Biochemist: The target is feruloyl-CoA 6-hydroxylase from flowering plants: MELASRQFFALTREEKRKVRRGEVNPFGYYDTEHTKNVRDWKEVFDFTVQIPTLIPVSPDPNDEVVKEMTNQWPDYPPNMREVCEEYAREVQKLSYKLLGLISLSLGLPEKRLEGFFKDQTSFVRVNHYPPCPAPNLALGVGRHKDAGALTILAQDDVGGLEVRRKIDGEWVFVKPTPDAYIINVGDIIQVWSNDKYESVDHRVKVNPERERYSIPFFLNPAHYTSVEPLDELVNAFDDKNPAKYKAYNWGKFYTTRKTSNFKKLGVENIQIYHFKIDQQQPKLVAP

The starting design is a 93-residue minibinder: RTVRTSREDGVLEIVVESDDPDDASEEVVEAVMEEALLEALRAVLEYDDGSGDDTASLLIILQRGVDEGGVKLRILAFKNPILAFLERYRARR

Predicted starting complex, target first:
């Protein structure tokens, strides 16, 4: 996987752009990615895990059109498709095991969450961060939370990944570890767990001398998934565990995020805090 | 099966290795790692730091191919003010 990734990104810009992602199809090569409307110091290649992947074409809630998305594979390296698909199958198996353990940790049946991924929108991103001669003026990826359910990341030995400690806002360096996956919960599991798990803020710093590669796998549910606190974890009759989030549609959430990236403007990115329920309101008195 | 734990710079480290070289199959090591990870997740979720905020913030580092053919698990738990306390508590073991 690593060798094929290095071979692809070593191509000329023109060769890489032969598999450039479009405005509707989010899969392929892209070199102008933004995080919270700020351009990242990286280039990416994205591919979907389930073929076909069904994604809404528009963020408009009144537009019900869903399109079958497929991958764009480069001609070089000749084994790019084969090694990427094998990697995705391996990491997908791990993602299901981790999902089951998270479910059990919440006191839920092991397979409670599996059904949400029958028509999954999971994908793999191959990141390349070029050396940056002015590292204090740019980030490889700005501060963000992962929108999906679960992230399984492979990275090289260069470093640059930092996670934000909630209590004091301090950035903690994630030391590169050989032959390791780095795994974090995303927004969907934070919402499903009714805030028992938190999606961590993280960023990638650039390096003035070394390029960096990383390969996150994003476990994402079906486009039609209503993301809301799981009923087992909510007590509607007790104010100790009220539902903390309003429901939202995953496919529309995802498409809104991708459409905002193409606009490159001061359009606010959709975030899960937009769906938080105000906990300061008095309890309603039942009639 | 052997599960060793340690604390290093805010990281809960769990090392799983087989006591029997002939039973060091991938399936056995995987099953022990899954059990260890589940108990670690339960511990992070159940730990009361006295703040009233019980939200678990964590990062899991899963490493394969340690010297004995085992698997190493690290959990960087960013639980609210609890991380420094958890470090000190585990370090006393």
């Amino acid at each position: 996987m690593e060798l094929a990734s290095r071979q692809f990104f070593a191509l000329t810009r023109e060769e890489k752009r032969k598999v450039r992602r479009g405005e509707v199809n989010p899969f392929g090569y892209y070199d102008t990615e933004h995080t919270k409307n700020v351009r990242d110091w990286k280039e990416v290649f994205d591919f979907t895990v389930q073929i076909p992947t069904l994604i809404p074409v528009s963020p408009d809630p009144n537009d019900e059109v869903v399109k079958e998305m497929t991958n764009q594979w480069p001609d070089y390296p000749p084994n790019m498709r084969e090694v990427c698909e094998e990697y995705a199958r391996e990491v997908q198996k791990l993602s299901y095991k981790l999902l089951g353990l998270i479910s059990l940790s919440l006191g839920l049946p092991e397979k409670r969450l599996e059904g949400f991924f029958k028509d999954q929108t999971s994908f793999v991103r191959v990141n390349h961060y070029p050396p940056c001669p002015a590292p204090n003026l740019a980030l490889g990826v700005g501060r963000h939370k992962d929108a999906g359910a679960l992230t399984i990341l492979a990275q090289d030995d260069v470093g640059g990944l930092e996670v934000r400690r909630k209590i004091d806002g301090e950035w903690v360096f994630v030391k590169p570890t050989p032959d390791a996956y780095i795994i974090n919960v995303g927004d969907i599991i934070q919402v499903w767990s009714n805030d028992k798990y938190e999606s961590v803020d993280h960023r990638v710093k650039v390096n003035p001398e070394r390029e960096r590669y990383s390969i996150p796998f994003f476990l994402n549910p079906a486009h039609y998934t209503s993301v809301e606190p799981l009923d087992e974890l909510v007590n509607a009759f007790d104010d100790k565990n009220p539902a903390k989030y309003k429901a939202y549609n995953w496919g529309k959430f995802y498409t809104t995020r991708k459409t905002s990236n193409f606009k490159k403007l001061g359009v606010e990115n959709i975030q899960i805090y937009h769906f938080k329920i105000d906990q300061q309101q008095p309890k309603l008195v039942a009639p | 099966r052997t599960v060793r734990t340690s604390r290093e710079d805010g990281v809960l480290e769990i090392v799983v290795e087989s006591d029997d070289p002939d039973d060091a199959s991938e399936e056995v090591v995987e099953a022990v790692m899954e059990e260890a990870l589940l108990e670690a997740l339960r511990a992070v979720l159940e730990y009361d730091d006295g703040s009233g905020d019980d939200t678990a913030s964590l990062l899991i580092i899963l490493q394969r191919g340690v010297d004995e053919g085992g698997v190493k698990l690290r959990i960087l738990a960013f639980k609210n003010p609890i991380l420094a306390f958890l470090e000190r508590y585990r370090a006393r073991r």

Where does it sit?

Structural biologist: Its first helix lies against the target's helical residues K97 to S105, and its third strand pairs with the target backbone around Y181 and I183. The structures and outcomes are all computed, with no assay behind them. Each round mutates the parent, the best binder so far.

Biochemist: What happens with S57M, L59Y and N80I?

Structural biologist: In the parent, S57 touches target E198, L59 rests on target V163, V174, I182 and N184, and N80 has no steady partner. The trio is predicted to be strongly deleterious. The binder shifts, M57 reaches target V200, and Y59 makes no lasting contact. Tyrosine may fit that largely hydrophobic patch poorly.

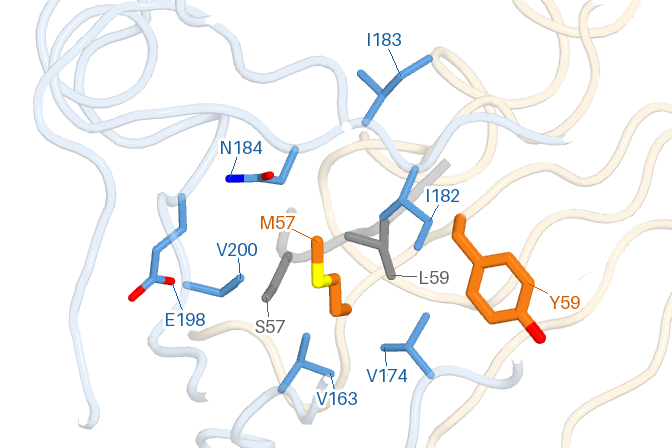
L59Y and S57M near target V163, V174, I182, E198 and V200, with old side chains gray, new ones orange and target residues blue. Throughout, dashed lines are the polar contacts of just the one model drawn; the text follows the consensus of the predictions, so the two can differ.

Biochemist: And E39A with G65I?

Structural biologist: Neither helix residue E39 nor strand residue G65 steadily touches the target. The pair is predicted to improve binding and becomes the parent. I65 only grazes target D179, while binder M33 and L37 gain target L94 and L98. Alanine favors helices and isoleucine favors strands, so either might steady the fold.

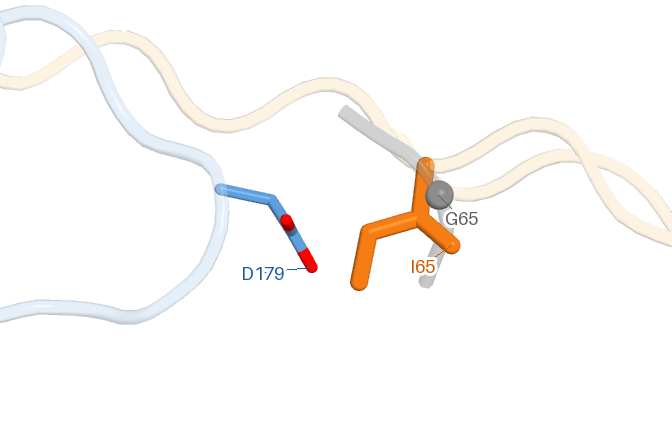
G65I beside target D179.

Biochemist: How about E13H, V66D and P81A?

Structural biologist: Only P81, in a loop, contacts the target, at V163. This variant underperforms badly in silico. A81 keeps that contact, but the helix loses target L94 and L98. The cause is unclear, though alanine may loosen the loop and aspartate suits strands poorly.

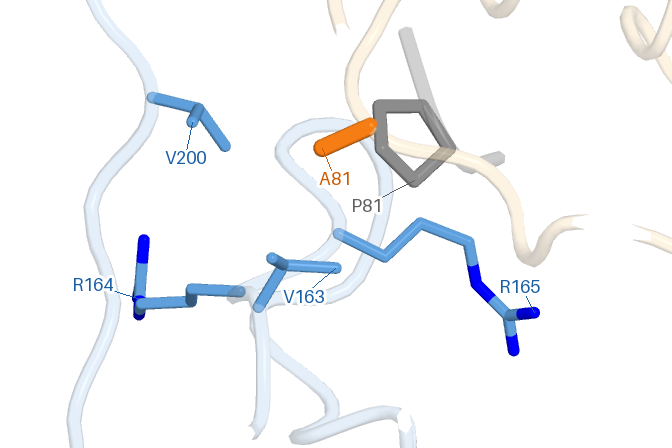
P81A with target V163, R164, R165 and V200.

Biochemist: What about L41Y and A56K?

Structural biologist: L41 nestles against target L101, I102 and S105. A56, in a loop, touches target Y197 and forms backbone hydrogen bonds with K196 and E198. The variant is predicted to bind far worse. No reliable placement emerges, so I can only suspect that larger side chains crowd these spots.

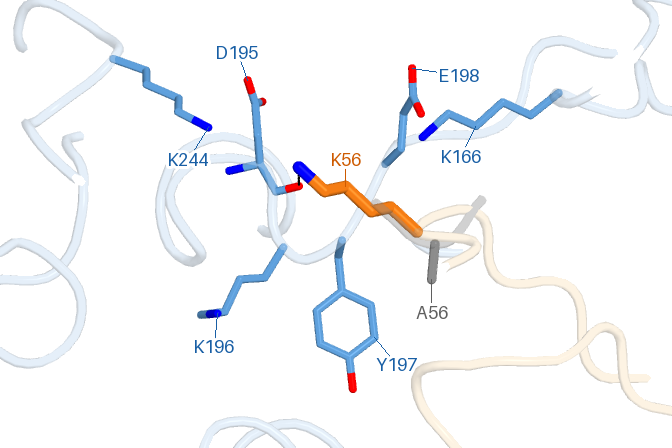
A56K with target D195, K196, Y197 and E198.

Biochemist: What do R42A and I82V do?

Structural biologist: R42 leans on target S105, and I82 on target R165 and I167. Together the mutations are predicted to impair binding. A42 loses its contact, and V82 just brushes target R165 and V172. Shortening both side chains probably costs packing.

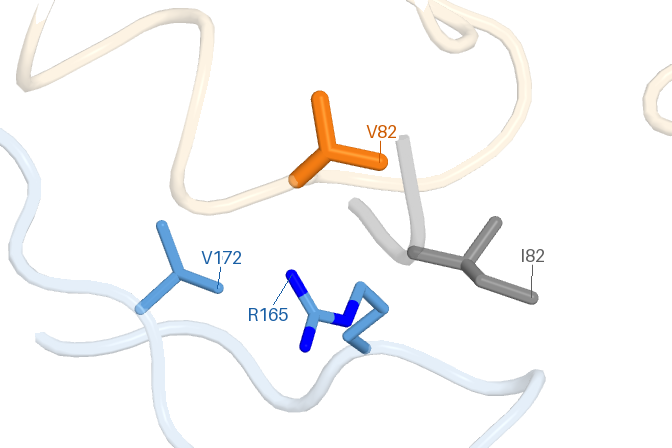
I82V near target R165 and V172, with the old binder overlaid on the new pose.

Biochemist: And P81L with R88A?

Structural biologist: P81 sits on target V163, while R88 lies near the like-charged target R165. The prediction is strongly deleterious. Neither new residue holds a contact. Any relief of repulsion may be outweighed by losing proline's hold on the loop's shape.

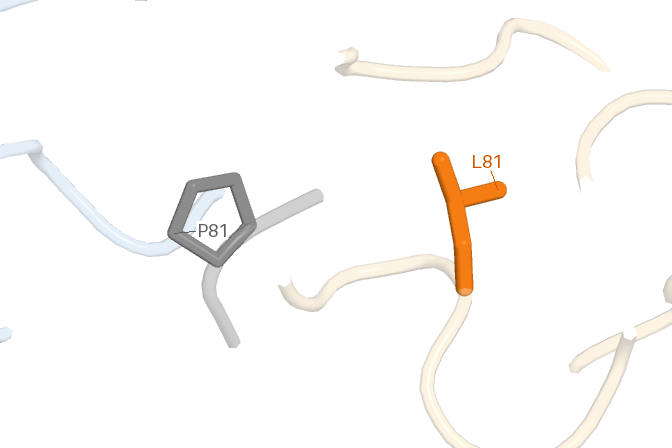
P81L, with the old binder overlaid on the new pose and no target residue close enough to draw.

Biochemist: How do E30D and L45V fare?

Structural biologist: Both are on the first helix, where E30 forms a salt bridge with target K97 and L45 touches target S105 and Y197. Binding is predicted to be much worse. D30 keeps the bridge, and V45 keeps only Y197. Both replacements are shorter and less suited to a helix, which may matter.

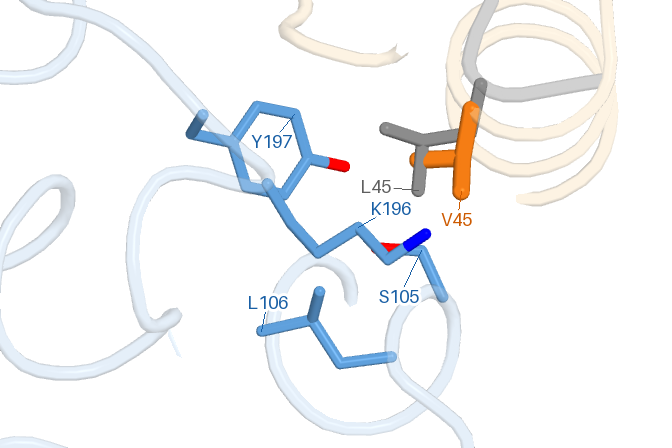
L45V with target S105, L106, K196 and Y197.

Biochemist: What of E13H, D54G and L59F?

Structural biologist: E13 has no steady contact, D54 skims target K196, and L59 now lies on target V163 and I182. The set falls far behind the parent in silico. F59 adds target V174 and N184, but the binder loses L94 and L98 on the target helix. The ring may disturb the seating, or glycine may slacken its loop.

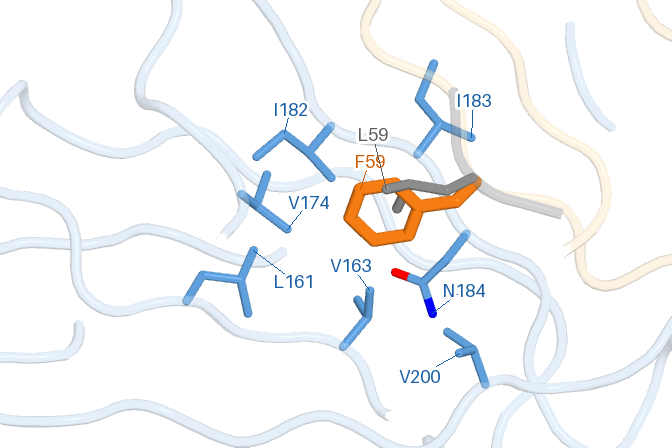
L59F among target V163, V174, I182 and N184.

Biochemist: And E34L, L58W and R88K?

Structural biologist: E34 touches target L101 and pairs with the charge of K97, L58 meets target Y197, and R88 is near target R165. These are predicted to impair binding severely. W58 adds target I102, I183 and V185, but L34 cannot form the salt bridge. The lost charge pair or tryptophan's bulk could be responsible.

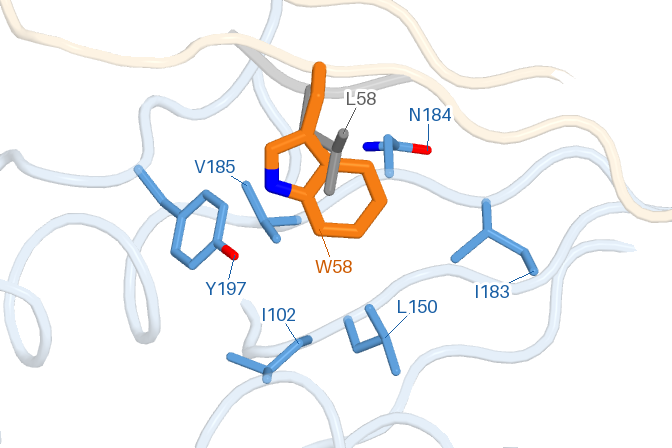
L58W with target I102, I183, V185 and Y197.

Biochemist: What happens with L37I, Q63F and P81E?

Structural biologist: L37 covers target L98 and L101, and P81 touches target V163. Q63 lies on target T177 and A180 and hydrogen-bonds to the P178 backbone. The variant is predicted to bind much worse. The binder moves, and although I37 and F63 keep their packing, E81 loses its partner. Phenylalanine cannot make glutamine's hydrogen bond, a plausible part of the cost.

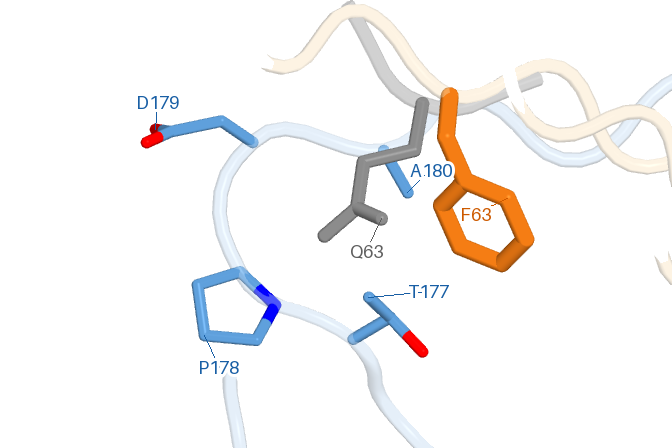
Q63F beside target T177, P178, D179 and A180.

Biochemist: How about I60W and I82D?

Structural biologist: I60 meets target I183 through both side chain and backbone, and I82 touches target R165 and I167. The pair underperforms by a wide margin in silico. W60 keeps I183 and reaches target L98, which binder L37 loses, so the ring may displace the helix. D82 retains only R165, with no salt bridge.

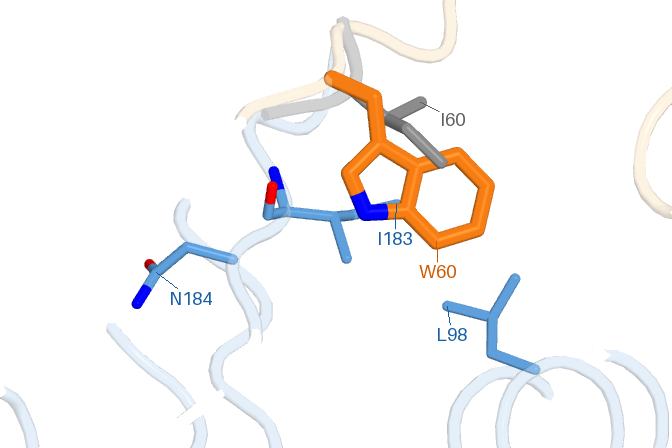
I60W with target L98, I183 and N184.

Biochemist: And D22N, K72L and E87F?

Structural biologist: D22 is in a loop, K72 and E87 are on strands, and none has a steady target contact. The combination is predicted to be strongly beneficial and becomes the parent. The new residues make no steady contacts either. Elsewhere, binder L58 gains target V185, I65 settles on D179 and P81 adds R165, while a few contacts lapse. Leucine and phenylalanine might stabilize the sheet, but the contacts do not establish why.

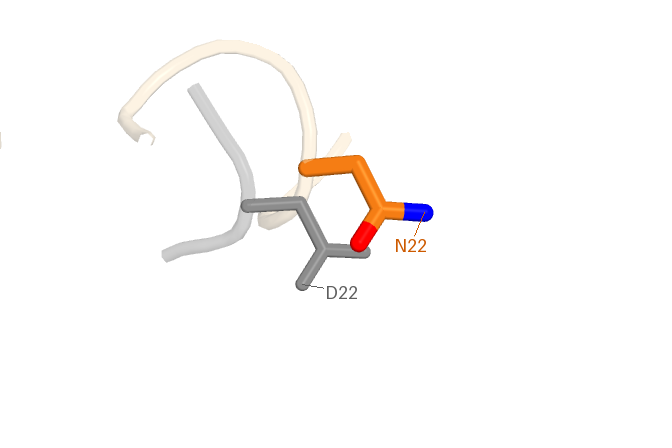
D22N, with no target residue close enough to draw.

Biochemist: What do I65G and F87E do?

Structural biologist: They restore two starting residues, where I65 touches target D179 and F87 has no steady partner. The reversal is predicted to be highly deleterious. G65 loses D179, as does the backbone hydrogen bond from binder R64. Glycine may let the strand end fray, though F87E could also contribute.

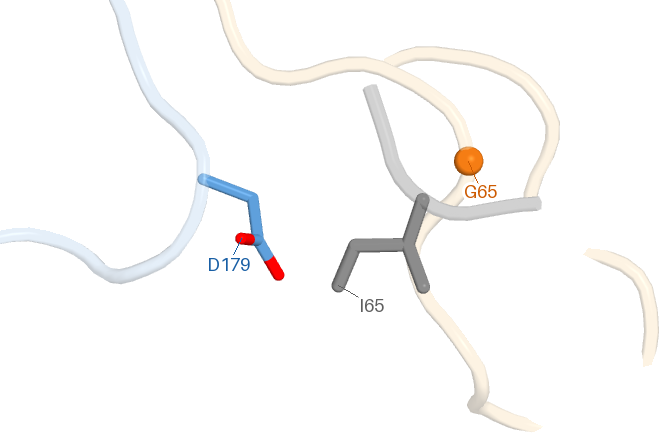
I65G beside target D179.

Biochemist: What about L58A and L59I?

Structural biologist: L58 rests on target V185 and Y197, and L59 on target V163 and I182. Predicted binding drops sharply. A58 hardly reaches target I183 and N184, I59 trades I182 for V200, and binder R64 loses its backbone bond. The strand probably sits less well with one side chain trimmed and its neighbor reshaped.

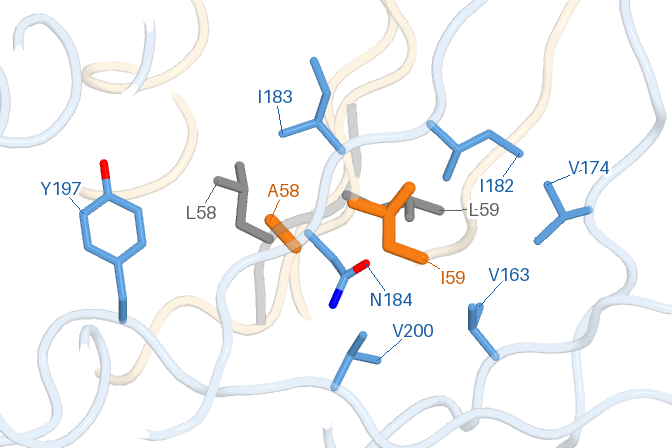
L58A and L59I with target V163, I182, I183, Y197 and V200.

Biochemist: And E34R, L45V and N80D?

Structural biologist: E34 bridges to target K97, L45 touches target S105 and Y197, and N80 grazes target R165 and K166. The variant is predicted to bind far worse. R34 pairs with target E110 instead, V45 swaps S105 for K196, and D80 meets target I167. Giving up K97 and shortening L45 may unseat the helix, as binder L37 and L41 also lose contacts.

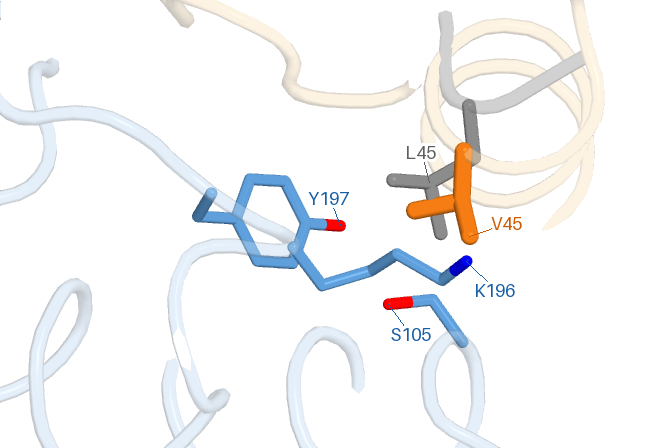
L45V with target S105, K196 and Y197.

Biochemist: Which design comes out best?

Structural biologist: The one carrying D22N, E39A, G65I, K72L and E87F, predicted to bind far better than the start: RTVRTSREDGVLEIVVESDDPNDASEEVVEAVMEEALLAALRAVLEYDDGSGDDTASLLIILQRIVDEGGVLLRILAFKNPILAFLFRYRARR

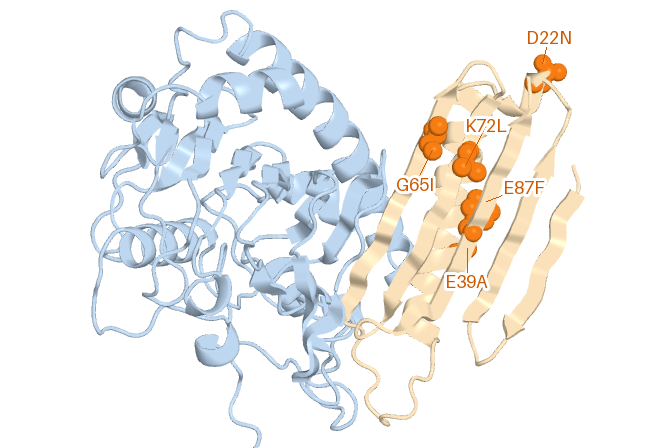
The final complex, with the target pale blue, the binder pale orange and side chains that differ from the start as orange spheres.

Biochemist: So what does this target want from a binder?

Structural biologist: The predictions favor a helix with leucines at binder positions 37, 38, 41 and 45 covering target L98 to S105 and Y197, plus glutamates at 30 and 34 facing target K97. They favor backbone hydrogen bonds from binder A56, I60, L62 and R64, with medium aliphatic side chains at 58 to 60 and glutamine at 63 for the target's P178 backbone. Binder D53 pairs with target K166, and P81 caps target V163.

The gains come from positions that start without steady contacts, with hydrophobic strand residues among the replacements. The predictions argue against aromatics at 41 or 58 to 60, shortening L45 or I82, and replacing E34 or P81, even where new contacts appear. Every round combines mutations, so these preferences remain inferences.